# Minibinder variants against a Pseudonocardiaceae anti-sigma factor antagonist

The target was an anti-sigma factor antagonist from Pseudonocardiaceae.

Target sequence: MPSTEPNGLTAQSPANTRTTSRDAHGMRIEASHREDGVVLARVSGEVDLLSAPELRKWIQDEVSPPSGLVLDLDGIGFLGSAGLSVLAELTERSLGERLRWAIVATSRVVLRPLEATGLAAQMPVYAGIEEALGSVRAAD

Starting binder sequence: MTKKELLERIEKLPPKEREAFLQYRKYAKSGNAKKMIEAELKNFELFAKHQDLLRFIFEYYVVKKKENQ

All structures and outcomes here were predicted by a model rather than measured, and real binding may differ.

## 1. Candidate F44I

The F44I candidate was built from the starting sequence and was predicted to bind about equally well. In the binder's third helix, F44 had rested against target L49, which the smaller isoleucine only grazed. Binder Q51 and the V63 backbone gained hydrogen bonds to target D48 and R112, respectively, while binder E67 lost its salt bridge to R112. These changes may have offset one another, and F44 was retained.

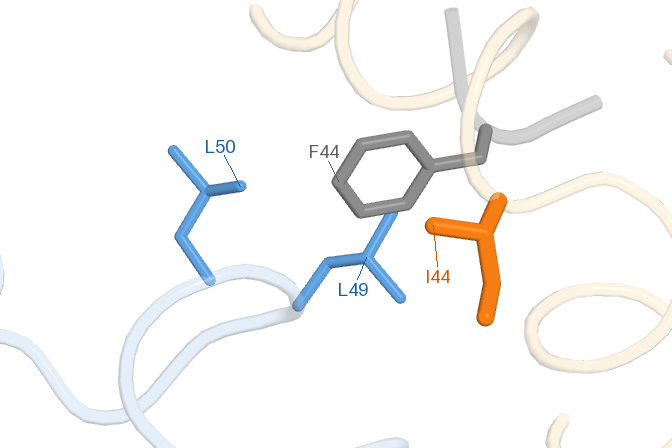
F44I beside target L49 and L50, with the old side chain in gray, the new one in orange and target residues in blue. In every panel, a dashed line is a polar contact in that particular model; the description keeps to bonds found in a majority of the models.

## 2. Candidate K66Q

There was reason to expect that K66Q left binding about the same. Neither side chain at this position in the binder's terminal loop engaged the target consistently. Binder L54 gained contact with target L49, and the salt bridge from binder E67 to target R112 again disappeared without evident cost, suggesting that it contributed little. The replacement was not kept.

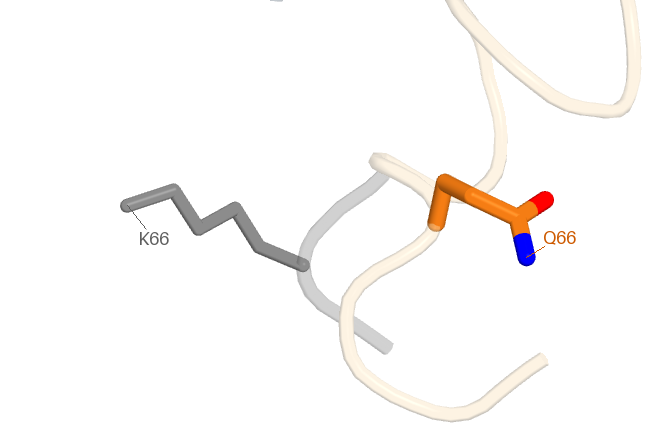
K66Q, with the old binder laid onto the new pose and no target residue near enough to draw.

## 3. Candidate K65G

What K65G produced was tighter predicted binding. Neither lysine nor glycine at this loop position had lasting contact with the target, but binder M36 now met target S81 and binder E40 met target L49. Glycine tolerates backbone angles that other residues resist and may have let the binder settle differently, although no direct contact explained the gain. This candidate became the parent sequence.

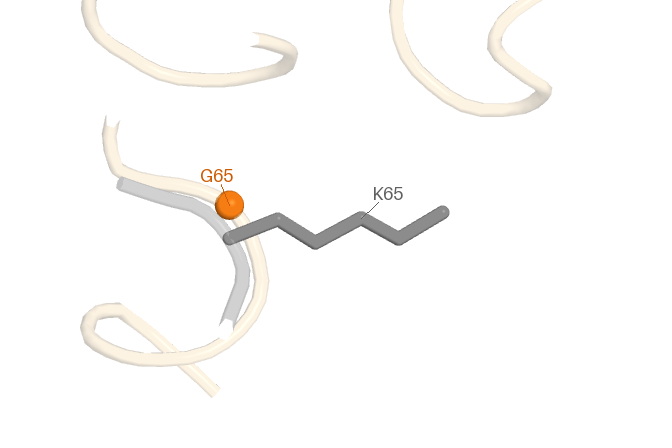
K65G, with no target residue close enough to be shown.

## 4. Candidate F58L

With F58L, the modelled complex seemed far more loosely bound. In the binder's fourth helix, the F58 ring had lain against target F78, G80, S81, L84 and P113. The leucine candidate could not be placed reliably on the target. Leucine is also hydrophobic, so this patch probably depended on the ring's size and flat face. F58 stayed.

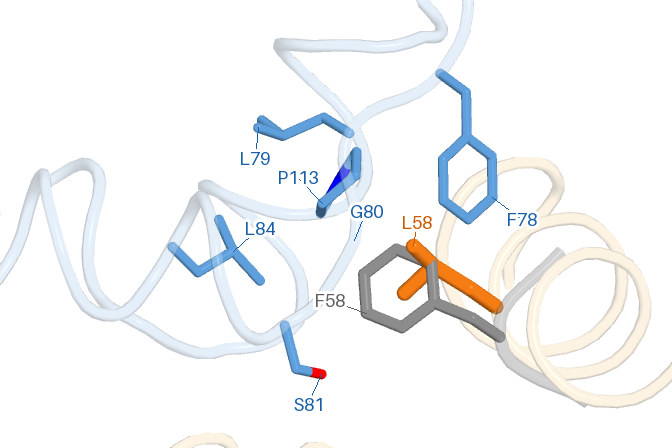
F58L among target F78, L79, G80, S81, L84 and P113.

## 5. Candidate R55Y

The R55Y candidate, made from the parent sequence, was predicted to be much the weaker binder. R55, in the binder's fourth helix, had formed a salt bridge with target E46 and leaned against target F78. Tyrosine gave no dependable binding arrangement, possibly because it lacks arginine's charge and flexible reach. It was discarded.

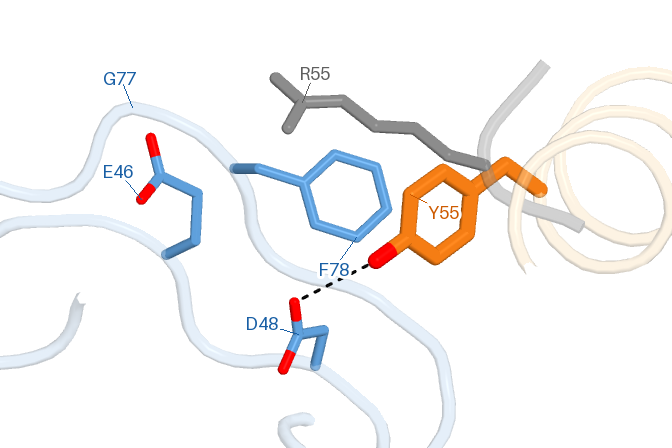
R55Y near target E46, D48, G77 and F78.

## 6. Candidate V62Y

V62Y was expected to weaken binding greatly. The valine, in the binder's fourth helix, had only brushed target P113 and A116, and with tyrosine the binder's placement became uncertain. Light contact need not mean spare room, and the large ring may have crowded the target helix. The parent sequence was unchanged.

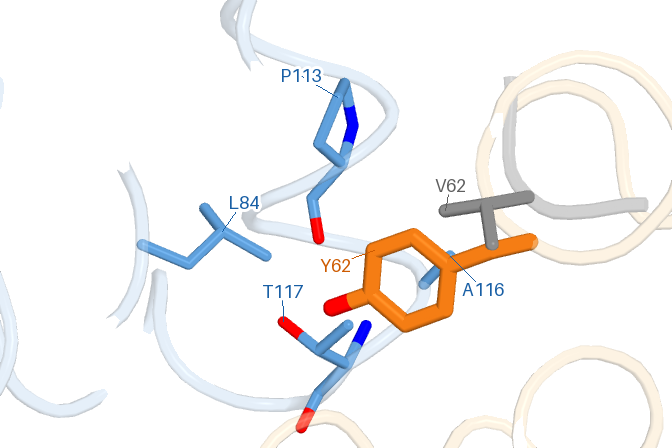
V62Y laid onto the earlier design's pose, with target L84, P113, A116 and T117.

## 7. Candidate K3E

K3E produced essentially unaltered binding in the prediction. Neither residue at this position in the binder's first helix made a persistent target contact, and no contacts changed elsewhere. Reversing a charge here, away from the interface, appeared to matter little, and K3 was kept.

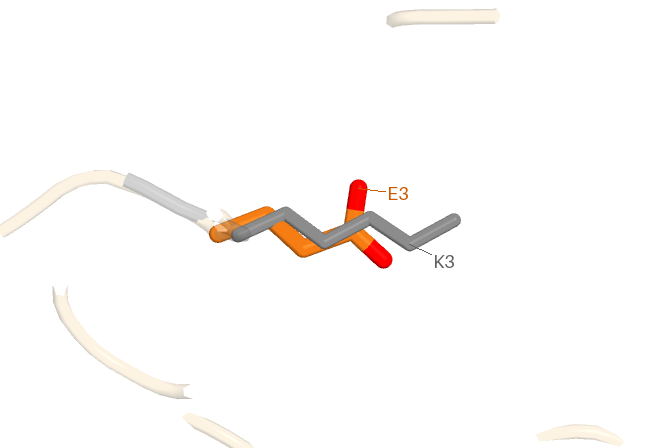
K3E, with no target residue within drawing range.

## 8. Candidate V63I

With V63I, the computed complex seemed more loosely bound. Late in the binder's fourth helix, both residues touched target R112 and P113 and made a backbone hydrogen bond to R112. Elsewhere, binder M36 lost contact with target S81. The extra carbon may have nudged the binder enough to disturb another part of the interface. V63 remained.

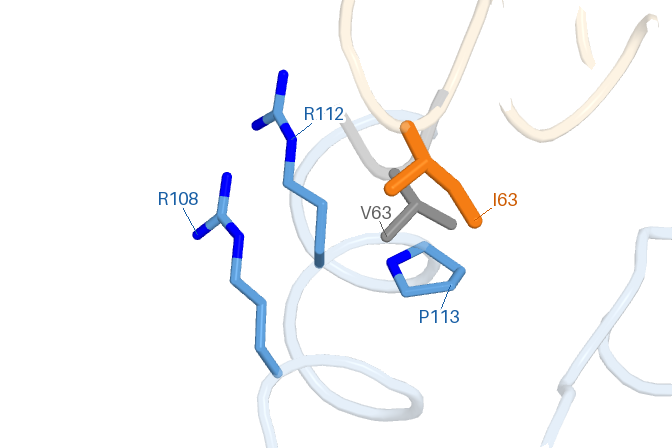
V63I beside target R108, R112 and P113.

## 9. Candidate L54K

Built from the same parent sequence, the L54K candidate was predicted to bind far more weakly. L54, in the binder's fourth helix, had made a hydrophobic contact with target L49, whereas lysine yielded no trustworthy complex. Partly burying a charge beside that leucine was a plausible cause. The replacement was dropped.

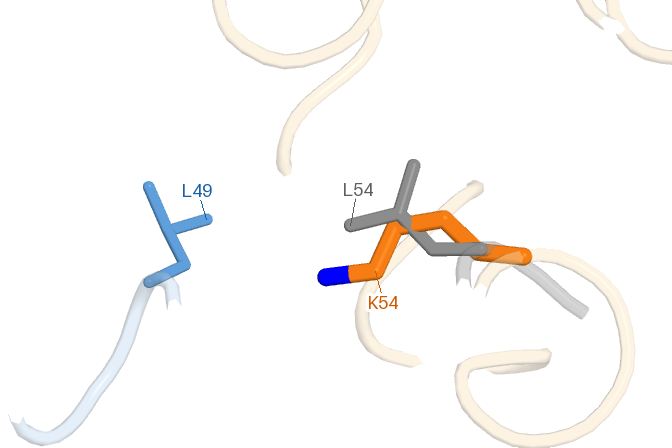
L54K next to target L49.

## 10. Candidate K64E

There was reason to expect much stronger binding from K64E. At the end of the binder's fourth helix, lysine and glutamate alike made only glancing contact with target R108, so the contacts alone did not explain the result. Charges act over a distance, however, and the reversal may have turned repulsion from that arginine into attraction. The parent sequence now carried K64E and K65G.

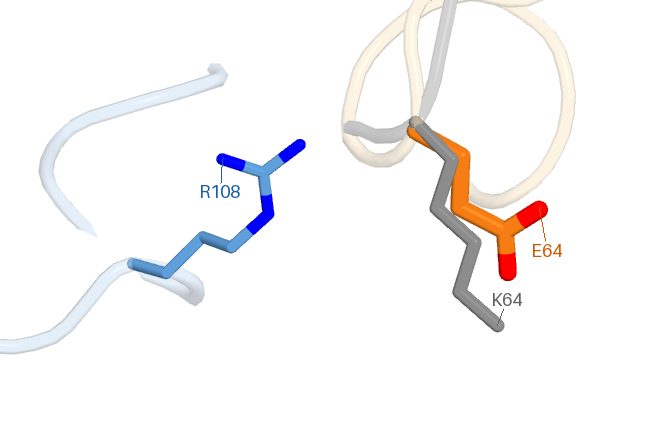
K64E next to target R108.

## 11. Candidate R55Y

What R55Y produced in the updated parent sequence was far weaker predicted binding. Binder R55 had again paired with target E46 and lain against target F78, and tyrosine again left the binder without a convincing placement. The benefit of K64E did not make this replacement tolerable, and arginine was retained.

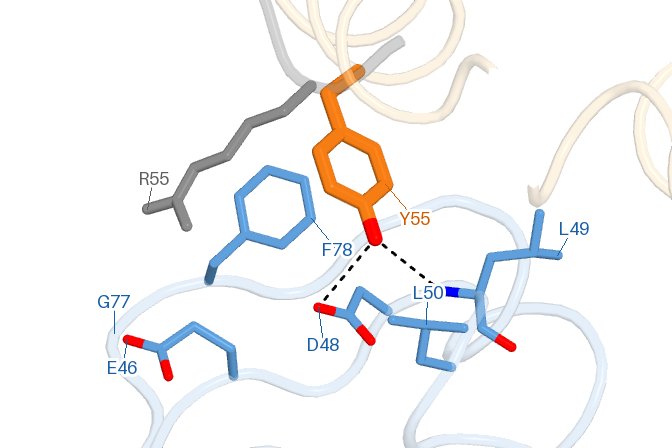
R55Y with target E46, D48, L49, L50, G77 and F78.

## 12. Candidate V63I

With V63I in this parent sequence, the modelled complex seemed much more loosely bound. Position 63 still touched target P113, but its backbone hydrogen bond moved from target R108 to R112, and binder V62 lost its contact with P113. Both isoleucine candidates thus cost a contact elsewhere, consistent with a site that had little room for added bulk. Valine stayed.

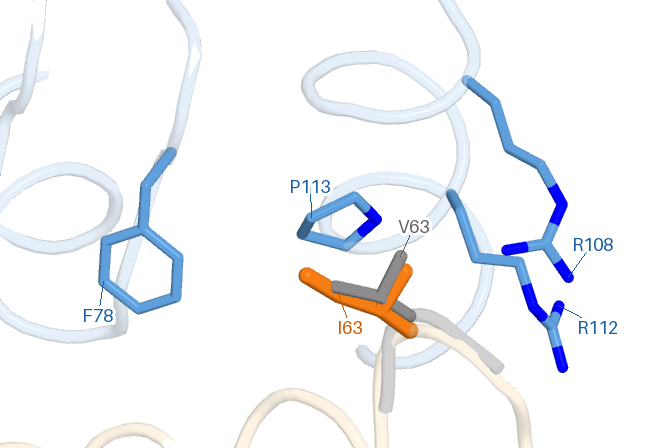
V63I with target F78, R108, R112 and P113.

## 13. Candidate R55M

The R55M candidate was computed to be a far weaker binder than its parent sequence. Methionine preserved the contact with target F78 but lost the salt bridge to target E46, and a contact gained between binder L54 and target L49 did not compensate. Together with the tyrosine results, this suggested that position 55 needed positive charge as well as packing. It was not carried forward.

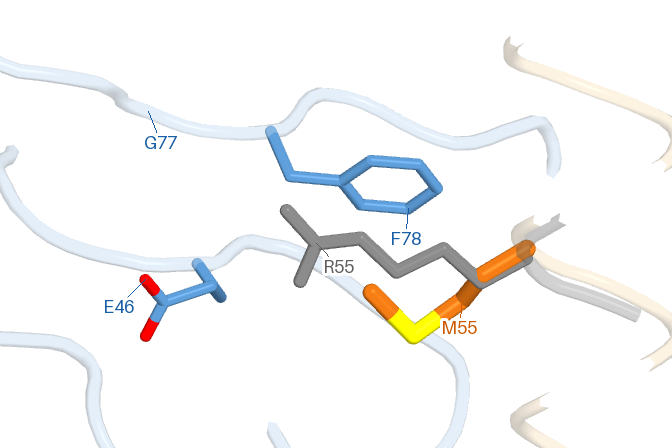
R55M near target E46, G77 and F78.

## 14. Candidate M36S

There were grounds to expect that M36S made binding much weaker. From the binder's third helix, methionine had reached target S81, while the short serine held no contact with the target. The loss of that reach, and perhaps serine's lower tendency to form helices, could account for the decline. M36 was kept.

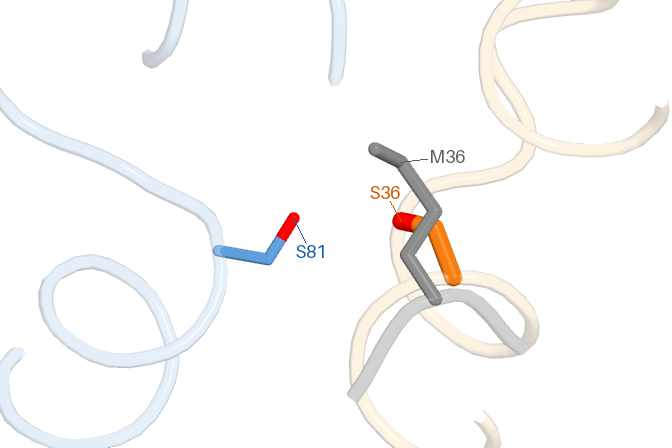
M36S near target S81.

## 15. Candidate F58K

The predicted result of F58K was far weaker binding. Binder F58 had spanned target F78, L79, G80, S81, L84 and P113, and the lysine candidate found no reliable bound position. A flexible, charged chain was probably a poor match for this largely nonpolar patch and, like leucine, lacked the broad ring. The parent sequence stood.

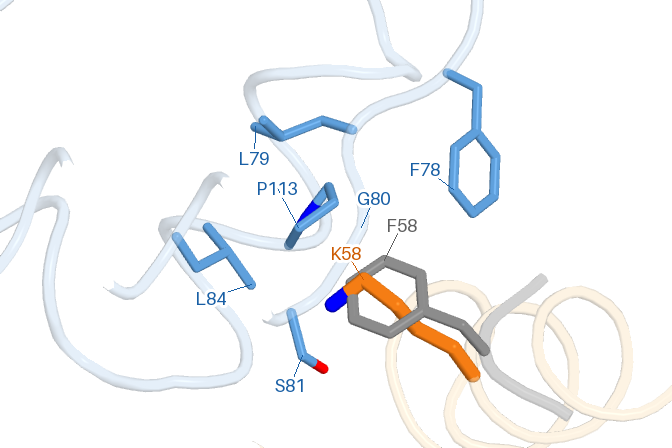
F58K among target F78, L79, G80, S81, L84 and P113.

## 16. Candidate Q51I

With Q51I, the predicted complex seemed less tightly bound. Q51, in the binder's fourth helix, had touched target L50. Isoleucine reached target D48, L49 and L50, and binder L54 also gained contact with L49. The wider contact did not explain the decline, though placing a nonpolar group against the charged D48 may have carried a cost. Glutamine was retained.

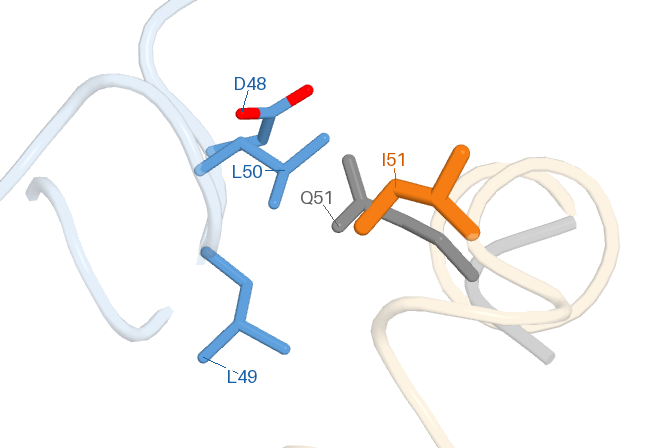
Q51I beside target D48, L49 and L50.

## 17. Candidate E40D

The E40D candidate was built from the parent sequence and was predicted to be much the stronger binder. In the binder's third helix, aspartate kept glutamate's contact with target L49 and its hydrogen bonds to target S81 and the A82 backbone. It no longer pressed against S81, which binder Y24 now touched. The shorter side chain may have allowed a closer fit while preserving the polar bonds. E40D joined the parent sequence.

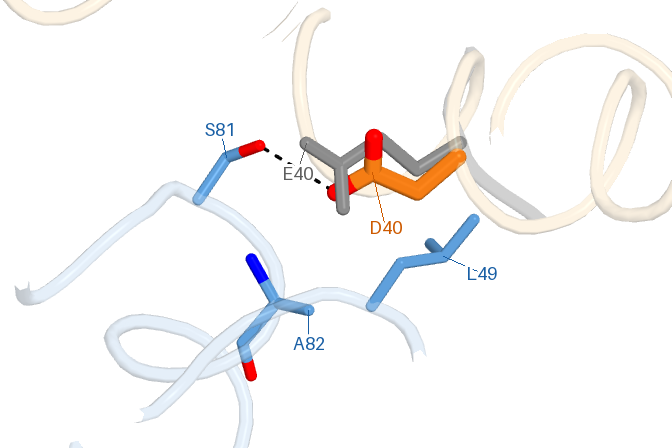
E40D with target L49, S81 and A82.

## 18. Candidate M36F

There was reason to expect much weaker binding from M36F. Phenylalanine kept methionine's contact with target S81 and added target L84 and T117, while binder R55 regained a salt bridge to target E46. These gains did not explain the outcome. Taken with M36S, it suggested that the position needed both reach and flexibility, and methionine stayed.

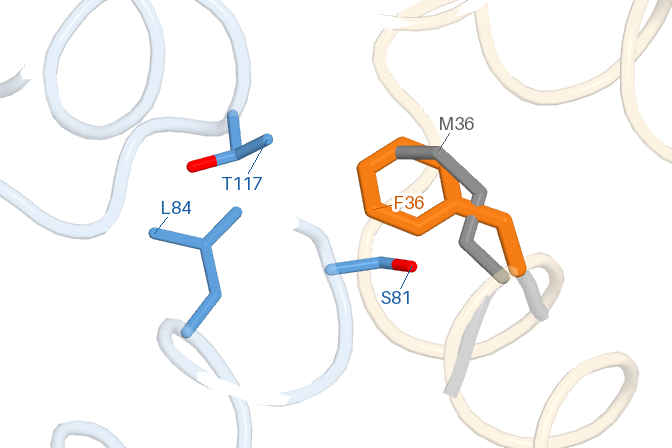
M36F with target S81, L84 and T117.

## 19. Candidate Q51E

What Q51E produced was roughly unaltered predicted binding. In this parent sequence, binder Q51 had rested against target D48 and formed a hydrogen bond to the backbone of target L49. Glutamate gave up both interactions and brought a like charge close to D48. The contacts did not explain why this cost so little, and the replacement was not adopted.

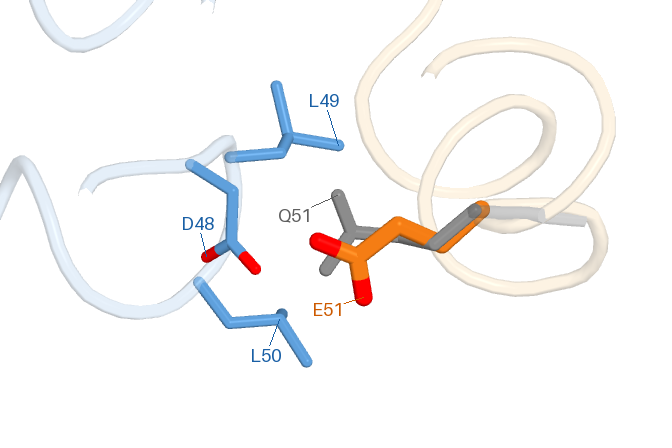
Q51E beside target D48, L49 and L50.

## The final sequence and the target's preferences

The best design overall was candidate 17, which combined E40D, K64E and K65G. It was predicted to bind far more strongly than the starting sequence, and its interface was modelled with confidence.

Final binder sequence: MTKKELLERIEKLPPKEREAFLQYRKYAKSGNAKKMIEADLKNFELFAKHQDLLRFIFEYYVVEGKENQ

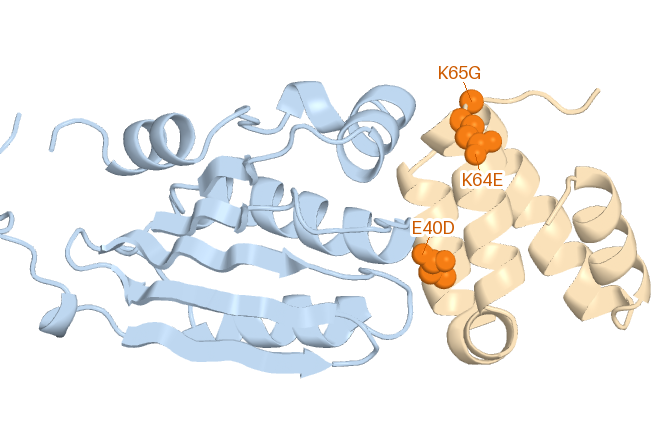
The whole final complex, with the target in pale blue, the binder in pale orange and side chains that differ from the start as orange spheres.

The predictions favored an interface carried mainly by the binder's third and fourth helices. At its center, the aromatic ring of binder F58 covered the target stretch from F78 to S81 along with L84 and P113, and neither leucine nor lysine could stand in for it. Binder position 55 favored arginine against target F78 and near E46, probably in part for its charge, although the salt bridge was absent from the final model. Compact valines suited binder positions 62 and 63 against target P113, where the bulkier replacements fared poorly.

Around target S81 and A82, the predictions favored a short hydrogen bond acceptor, binder D40, supported by a flexible M36 and by Y24, which also bonded to S81 in the final model. Binder A33, I37, F44 and E59 supplied further packing, though only F44 was varied, and it tolerated isoleucine. Beside target D48 and L49, polar side chains did better than isoleucine at binder position 51, and leucine did far better than lysine at 54. At the edge of the interface, the binder benefited from glutamate at 64, near target R108, and glycine at 65.

Overall, the predictions argued against putting lysine on nonpolar patches, adding bulk beside target P113, and exchanging binder M36 for a very short or rigid side chain. More extensive contact did not by itself mean higher predicted affinity.